# Designing a minibinder against sarcosine oxidase subunit gamma

The surface covered on sarcosine oxidase subunit gamma from Acuticoccus sediminis consists mostly of strands and loops, where several arginines lie among nonpolar patches. A 68-residue minibinder rests against it, mainly through its second helix. All structures and binding outcomes here come from computation, not from experimental measurement.

Target sequence: MDEPVKTMSTTVEALPARARFSLRATEADAAAAGEALAVPLGATIGEIAVAGDRRSLRLGPDEWVVVAPLEDAAPMAGAFAASGIAGSLVEISNREVSFAVSGPAAEDLLAHGCPRDLSRMAPGRGARTVFDGLSVVLWHVEDGFEVDVWRSYAPFLEALLTAAQRELAVTV

Starting binder: LRYFFDDDGLDDDELFELIFEEMKEMTDNGSGNEDEFEYLFDYAARRFLRNPEKMQRIMRVYRAYLAR

Modelled complex:
């Protein structure tokens, strides 16, 4: 026991498939759109809002991303279509993949590739930003971060996250 | 908050200067709020990450914003 393994405790995990939508709507229609989708839509850019297993993140002045259980996709699309709200809801479930980055050093891991000062992104916040030259959606959730990327870039993101994890590790 | 879309017909230099000027106004004059500033920063980072000179200018105003 004279060479203890020291490790910056982080986990990088691919998440299972989920329903995912890109919502474009005016701020005036946001409350009605949230009611149709049974999830609140945050009023400030970067706000995460949650209802049960559904959540939203406001990505920009007229854009939210919505995530839900996979079985909710068809009912949500149907409810939005029936609402008559001007705007668009595009299902992107098959276009993006998510990774969870958790543990005490998760913020330090992500700082390797993200130019944002992540200490200023509190839990309940997120953004469409960059990681090592890839466009990503970053969620700061209760126990760490989730990173969404286009499926075609998922292997590159996984390799970059794993490389950052190894750089933080104090493994002998 | 201005919307910056690729279909506006602006070339990259024109778009950059509009974004940079807005970020600088927020930094120097306290206009807007942090959420709007961070949105512009992220947008610029995604759009201009392959342009080292533009990214350096964006990073300088970002650091100035954080320091105020």

Edits always refer to the binder. Each design is built from and compared with the current lead, initially the starting binder.

## 1. What do D42->Q, L49->R and L66->R do?

Predicted binding is much weaker, and no reliable complex emerges. In the lead, D42 on helix 2 forms a salt bridge with target R116 and a hydrogen bond with target T129. Glutamine cannot keep that bridge, while the new arginines replace leucines beside target G133 and R120. Shifting charge toward positive plausibly suits this arginine-rich surface poorly.

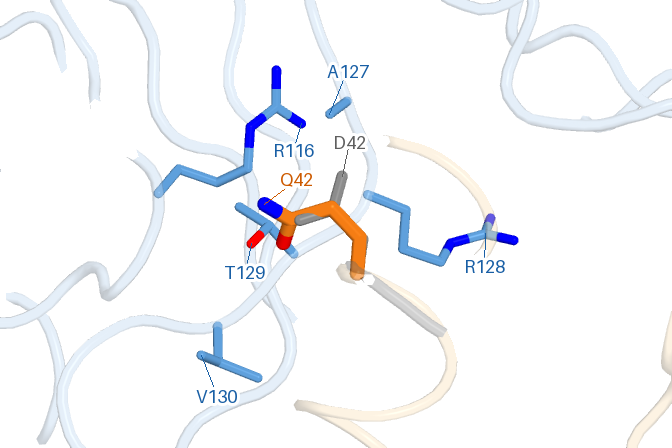
D42->Q on the lead's pose near target R116 and T129, with the old side chain gray, the new one orange and target residues blue. Here and below, any dashes link polar atoms that lie close in one sampled model; only those that persist from model to model count as bonds in the text.

## 2. How do D35->M, Y39->L and F41->Y fare?

These helix 2 edits are expected to reduce affinity, and the binder sits differently. Y39 had covered target I45, L59, G60 and P61, whereas leucine finds no lasting partner. M35 trades a salt bridge with target R125 for contact with target W150. Y41 hydrogen-bonds to target S88 instead of lying against target P115 and R116. The new contacts apparently fail to replace the old ones.

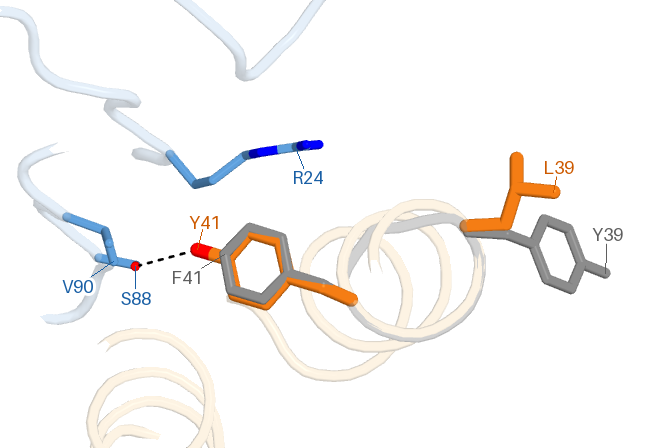
F41->Y and Y39->L, with the old binder laid onto the new pose, near target R24, S88 and V90.

## 3. What follows from F4->T, R46->I and L49->W?

Predicted binding is stronger, and this design becomes the current lead. In the loop after helix 2, L49 reached only target G133, but the broad tryptophan ring also covers target P115, V130 and D132. I46 gives up arginine's hydrogen bond to the target R128 backbone yet stays against target R128, T129 and V130. T4 just brushes the target. Binder M59 gains contact with target P115, while binder A45 loosens from target V130. Wider nonpolar burial is a likely explanation, though no edit is tested alone.

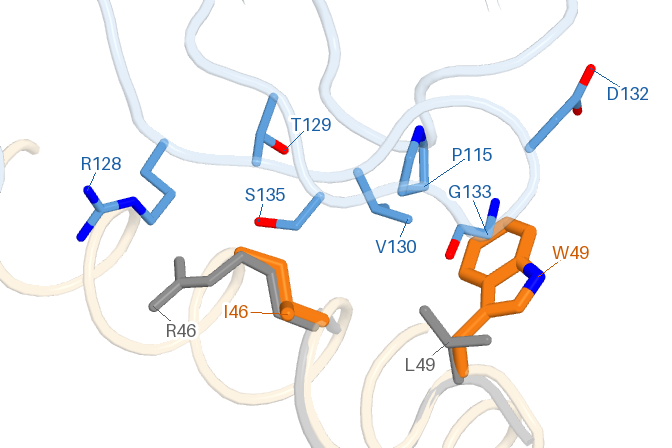
R46->I and L49->W beside target P115, R128, V130 and G133.

## 4. What happens with E38->R, Y39->N, I46->K and W49->R?

Affinity is expected to fall sharply, with no dependable placement of the binder. E38 had paired with target R116, which arginine would tend to repel. The other edits replace two aromatic rings and an isoleucine with polar or charged groups, probably stripping away much of the nonpolar interface.

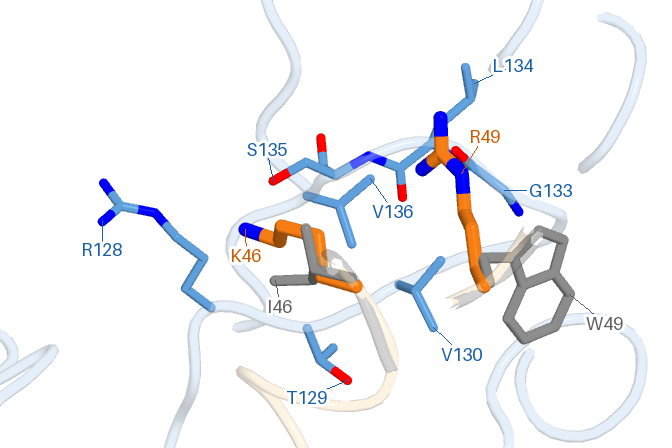
W49->R and I46->K on the lead's pose, near target T129, V130 and G133.

## 5. How does binding respond to R2->V, E38->V and D42->N?

It is predicted to be weaker. V38 still touches target R116 and N42 keeps the hydrogen bond to target T129, but both salt bridges to R116 vanish. Near the binder's N-terminus, V2 meets target P61 as Y3 leaves it. Asparagine closely matches aspartate in shape, so the result suggests that charge matters here.

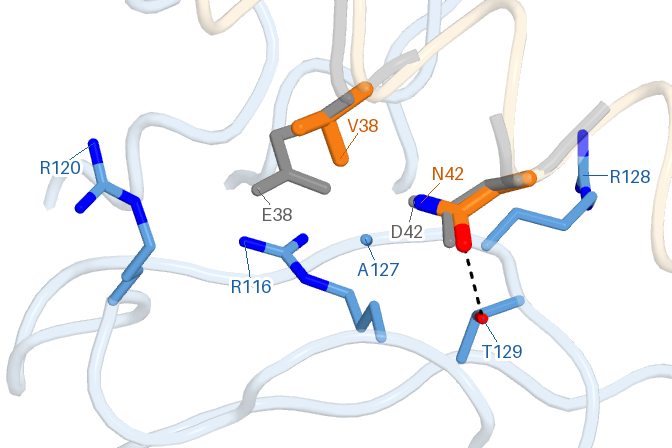
D42->N and E38->V beside target R116 and T129.

## 6. What is the effect of E34->L, D35->Y, I46->L and L66->F?

Predicted binding is about the same, so the lead stays. The salt bridges from E34 to target R120 and from D35 to target R125 disappear, although Y35 lies against target T44 and R125. L46 keeps isoleucine's partners and adds target S135, and F66 on helix 3 remains beside target R120. Those bridges seem dispensable, or else the new packing offsets their loss.

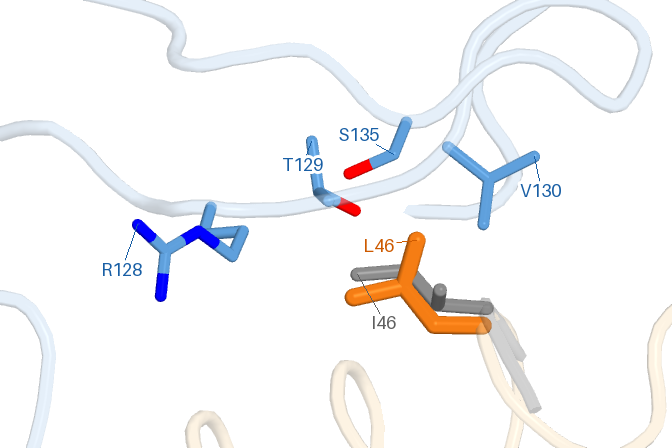
I46->L beside target R128, T129, V130 and S135.

## 7. Where do E34->R, A45->I, I46->R and R47->K leave the design?

Expected affinity is essentially unchanged. R34 brings a like charge close to target R120, while binder I45 fits against target P115 and V130 more fully than alanine did. R46 regains its hydrogen bond to the target R128 backbone, and K47 has no lasting contact. Since arginine can return without an evident cost, the tryptophan looks the likelier source of design 3's gain, though compensation is possible.

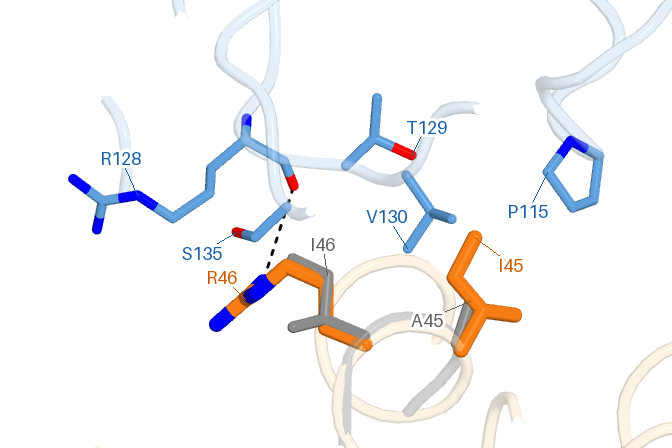
I46->R and A45->I near target P115, R128 and V130.

## 8. What comes of E38->H, I46->K, R50->Q and Y62->N?

The combination is expected to reduce affinity. H38 touches target R116 without a salt bridge, and K46 reaches target S135 but leaves target T129 and V130. Q50 loses only a faint contact with target G133. On helix 3, Y62 had rested against target R116 and hydrogen-bonded to the target D117 backbone. Asparagine does neither, probably because it is too short.

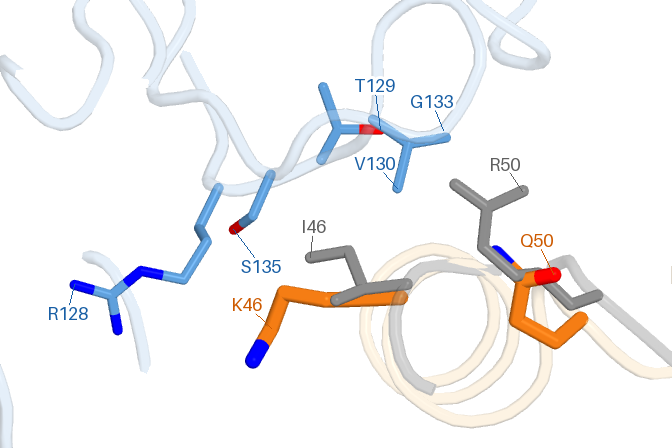
I46->K and R50->Q near target R128, G133 and S135.

## 9. What do Y3->H, D35->E and I46->V change?

Little changes in predicted binding. H3 lets go of target P61, and E35 touches target T44 instead of pairing with target R125. The smaller V46 loses target R128 but holds target T129 and V130, which may be the more useful part of this position's footprint.

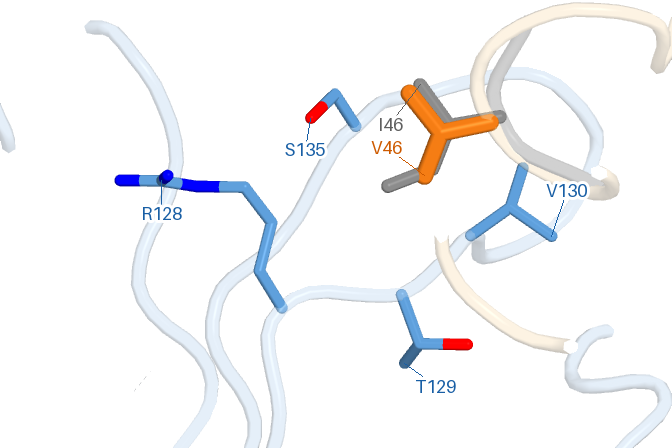
I46->V beside target R128, T129 and V130.

## 10. How do R2->F, D35->E and F41->Q turn out?

Predicted binding is far weaker. F2 finds no partner, binder Y3 slips off target P61, and E35 again moves to target T44. Design 9 tolerated those last two shifts, so suspicion falls on Q41. It only grazes target P115 and R116, where phenylalanine had offered a flat face to the proline ring and arginine side chain.

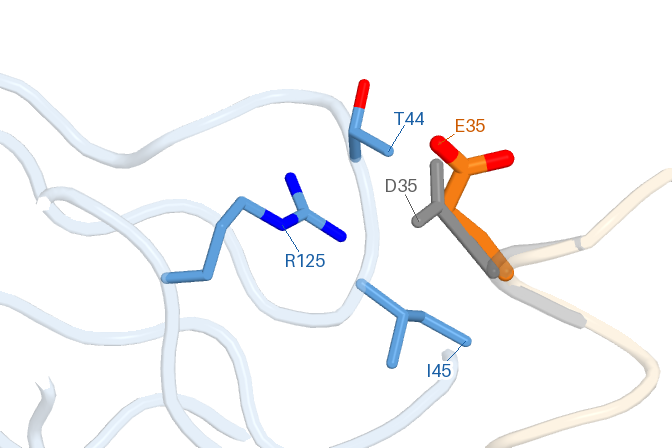
D35->E near target T44, I45 and R125.

## 11. What results from E34->Y, Y39->L and M59->W?

A large loss of affinity is expected, and the modelled binding position is uncertain. Other replacements of E34 were tolerated, making the remaining edits likelier causes. Leucine may be too small for the patch Y39 covers around target P61. On helix 3, tryptophan may crowd the spot where M59 meets target P115.

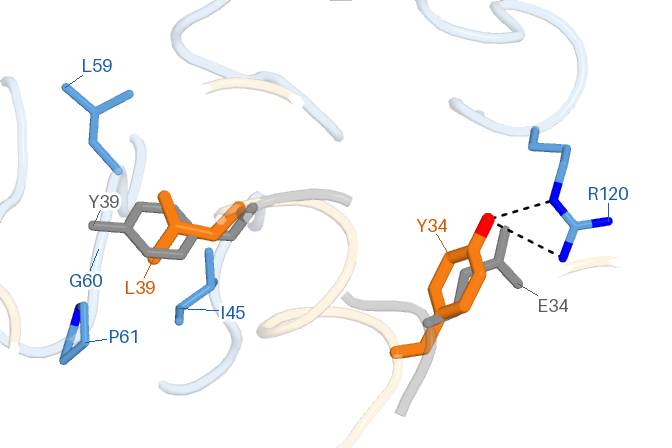
Y39->L and E34->Y with target I45, L59, P61 and R120.

## 12. How does a design with E34->R, D42->E and L66->Y compare?

Its predicted binding is weaker. E42 preserves the salt bridge to target R116 and the hydrogen bond to target T129, but loses contact with target R128. R34 makes no bridge to target R120, and Y66 touches that arginine without leucine's backbone hydrogen bond. Similar edits at 34 and 66 were tolerated, hinting that position 42 needs aspartate's short reach as well as its charge.

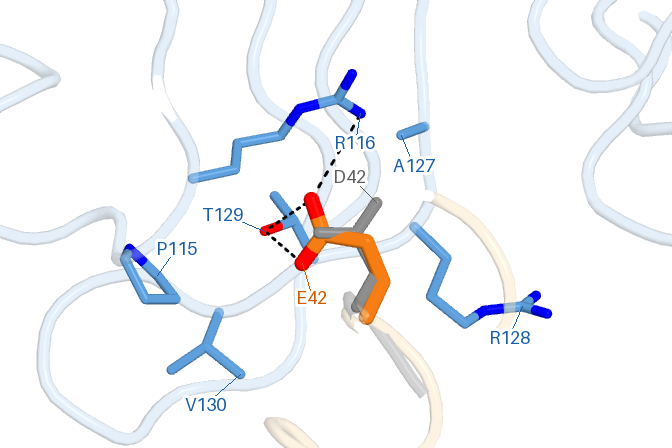
D42->E beside target R116, R128 and T129.

## 13. What about T4->I, R50->N and L66->D?

Affinity is expected to hold roughly steady. I4 and N50 give up contacts that were already faint. D66 forms a salt bridge with target R120 but also approaches the negatively charged target D117, so attraction and repulsion may cancel.

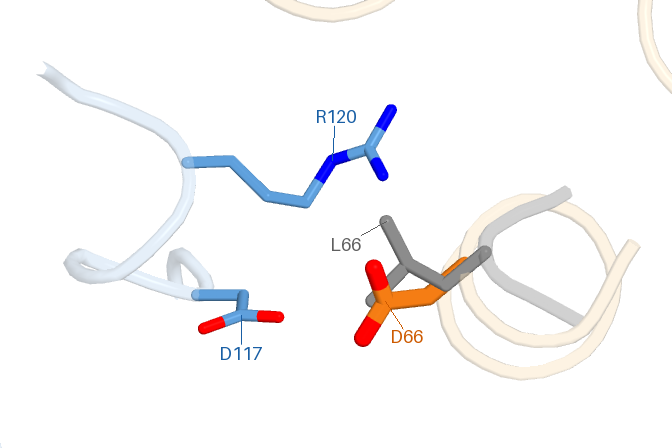
L66->D beside target D117 and R120.

## 14. What is the outcome of D42->Y, A45->V, Y62->W and L66->E?

Predicted binding is very much weaker, and no trustworthy arrangement is found. Tyrosine removes the charge at 42 and adds bulk between target R116 and T129. Tryptophan lacks the hydroxyl that probably links binder Y62 to the target D117 backbone. V45 and E66 resemble edits tolerated earlier, making them less likely causes.

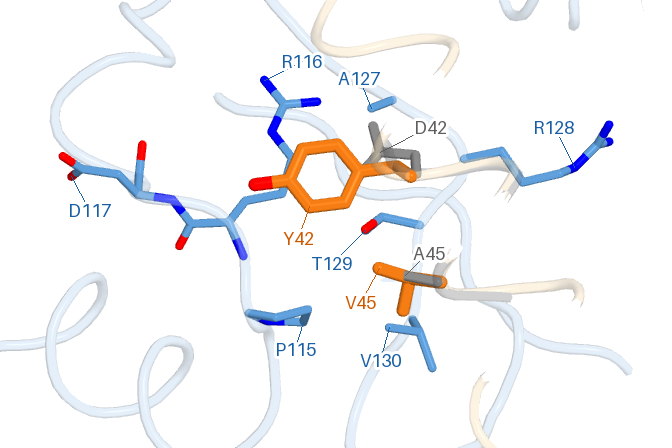
D42->Y and A45->V on the lead's pose, near target R116, T129 and V130.

## 15. How do E38->K, M59->L and Y62->T play out?

They are expected to reduce affinity greatly, leaving the complex poorly defined. All three positions face the target's P115 to D117 loop. Lysine could repel target R116, branched leucine may fit target P115 differently from methionine, and threonine lacks tyrosine's reach. Their separate effects are unknown.

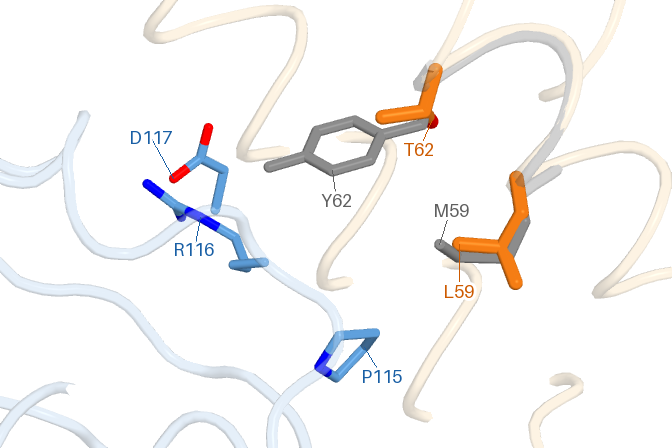
M59->L and Y62->T on the lead's pose, near target P115, R116 and D117.

## 16. What do L1->S, Y3->L, E17->N and E38->N bring?

These edits are expected to enhance affinity, and the design becomes the current lead. S1 and N17, the latter on helix 1, have no lasting target contacts. L3 takes over tyrosine's place against target P61, and binder Y62 adds packing against target D117. N38 still touches target R116 without a salt bridge, so an acid at 38 is evidently not required while D42 remains. The contacts do not clearly explain the gain.

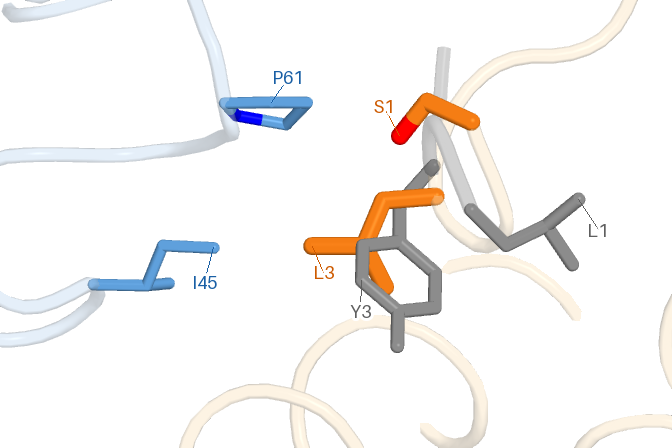
Y3->L and L1->S, with target I45 and P61.

## 17. What happens after D35->F, Y39->R, F41->L and Y62->F?

Predicted binding becomes much weaker, with no convincing fit to the target. Position 35 has accepted an aromatic before, so the other edits are more suspect. R39 puts a charge at the nonpolar patch around target I45 and L59. L41 removes the ring facing target P115, and F62 lacks the hydroxyl that probably bonded to target D117.

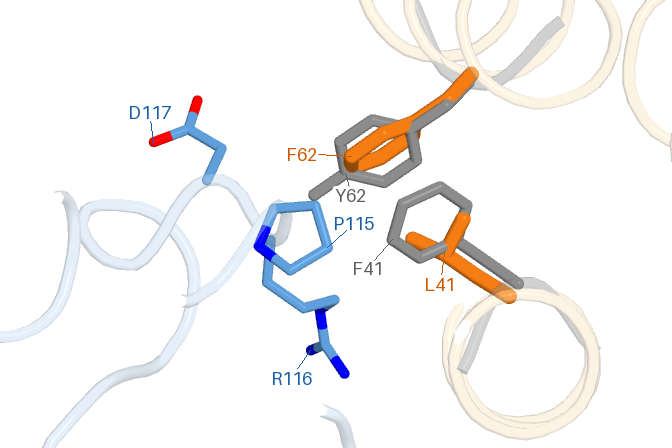
Y62->F and F41->L on the lead's pose, near target P115, R116 and D117.

## What the target wants from a binder

Design 16 is the best overall, with stronger predicted binding than the start and a confidently modelled interface. It carries F4->T, R46->I and L49->W from design 3, plus L1->S, Y3->L, E17->N and E38->N.

Final binder: SRLTFDDDGLDDDELFNLIFEEMKEMTDNGSGNEDEFNYLFDYAAIRFWRNPEKMQRIMRVYRAYLAR

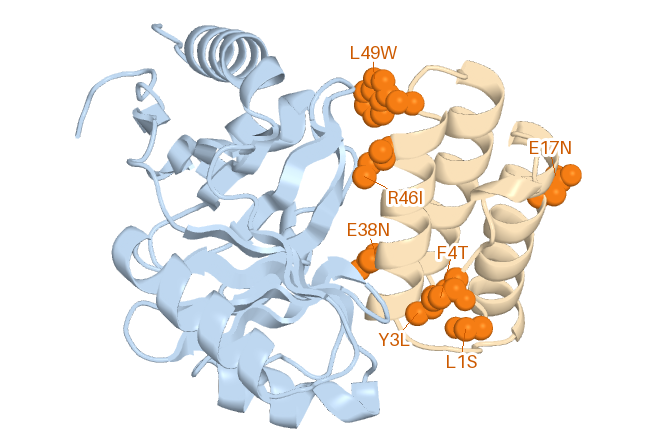
The final complex, with the target pale blue, the binder pale orange and side chains that differ from the start as orange spheres.

Because edits came in groups, preferences at single positions are inferences. The predictions favor a short acid, D42, that engages target R116 and T129, surrounded by aromatics. Y39 covers target I45 and L59 to P61, F41 meets target P115 and R116, and W49 spreads over target P115, V130 and G133. Y62 lies against target R116 while hydrogen-bonding to the target D117 backbone.

Position 46 suits a side chain that covers target T129 and V130, whether isoleucine, leucine, valine or arginine. Position 38 accepts asparagine or glutamate, and methionine is the safest choice at 59. The outer positions 34, 35 and 66 tolerate more variety.

The predictions argue against positive charge at 38 beside target R116, any of the tested replacements for D42, and giving up the aromatic side chains at 39, 41, 49 and 62.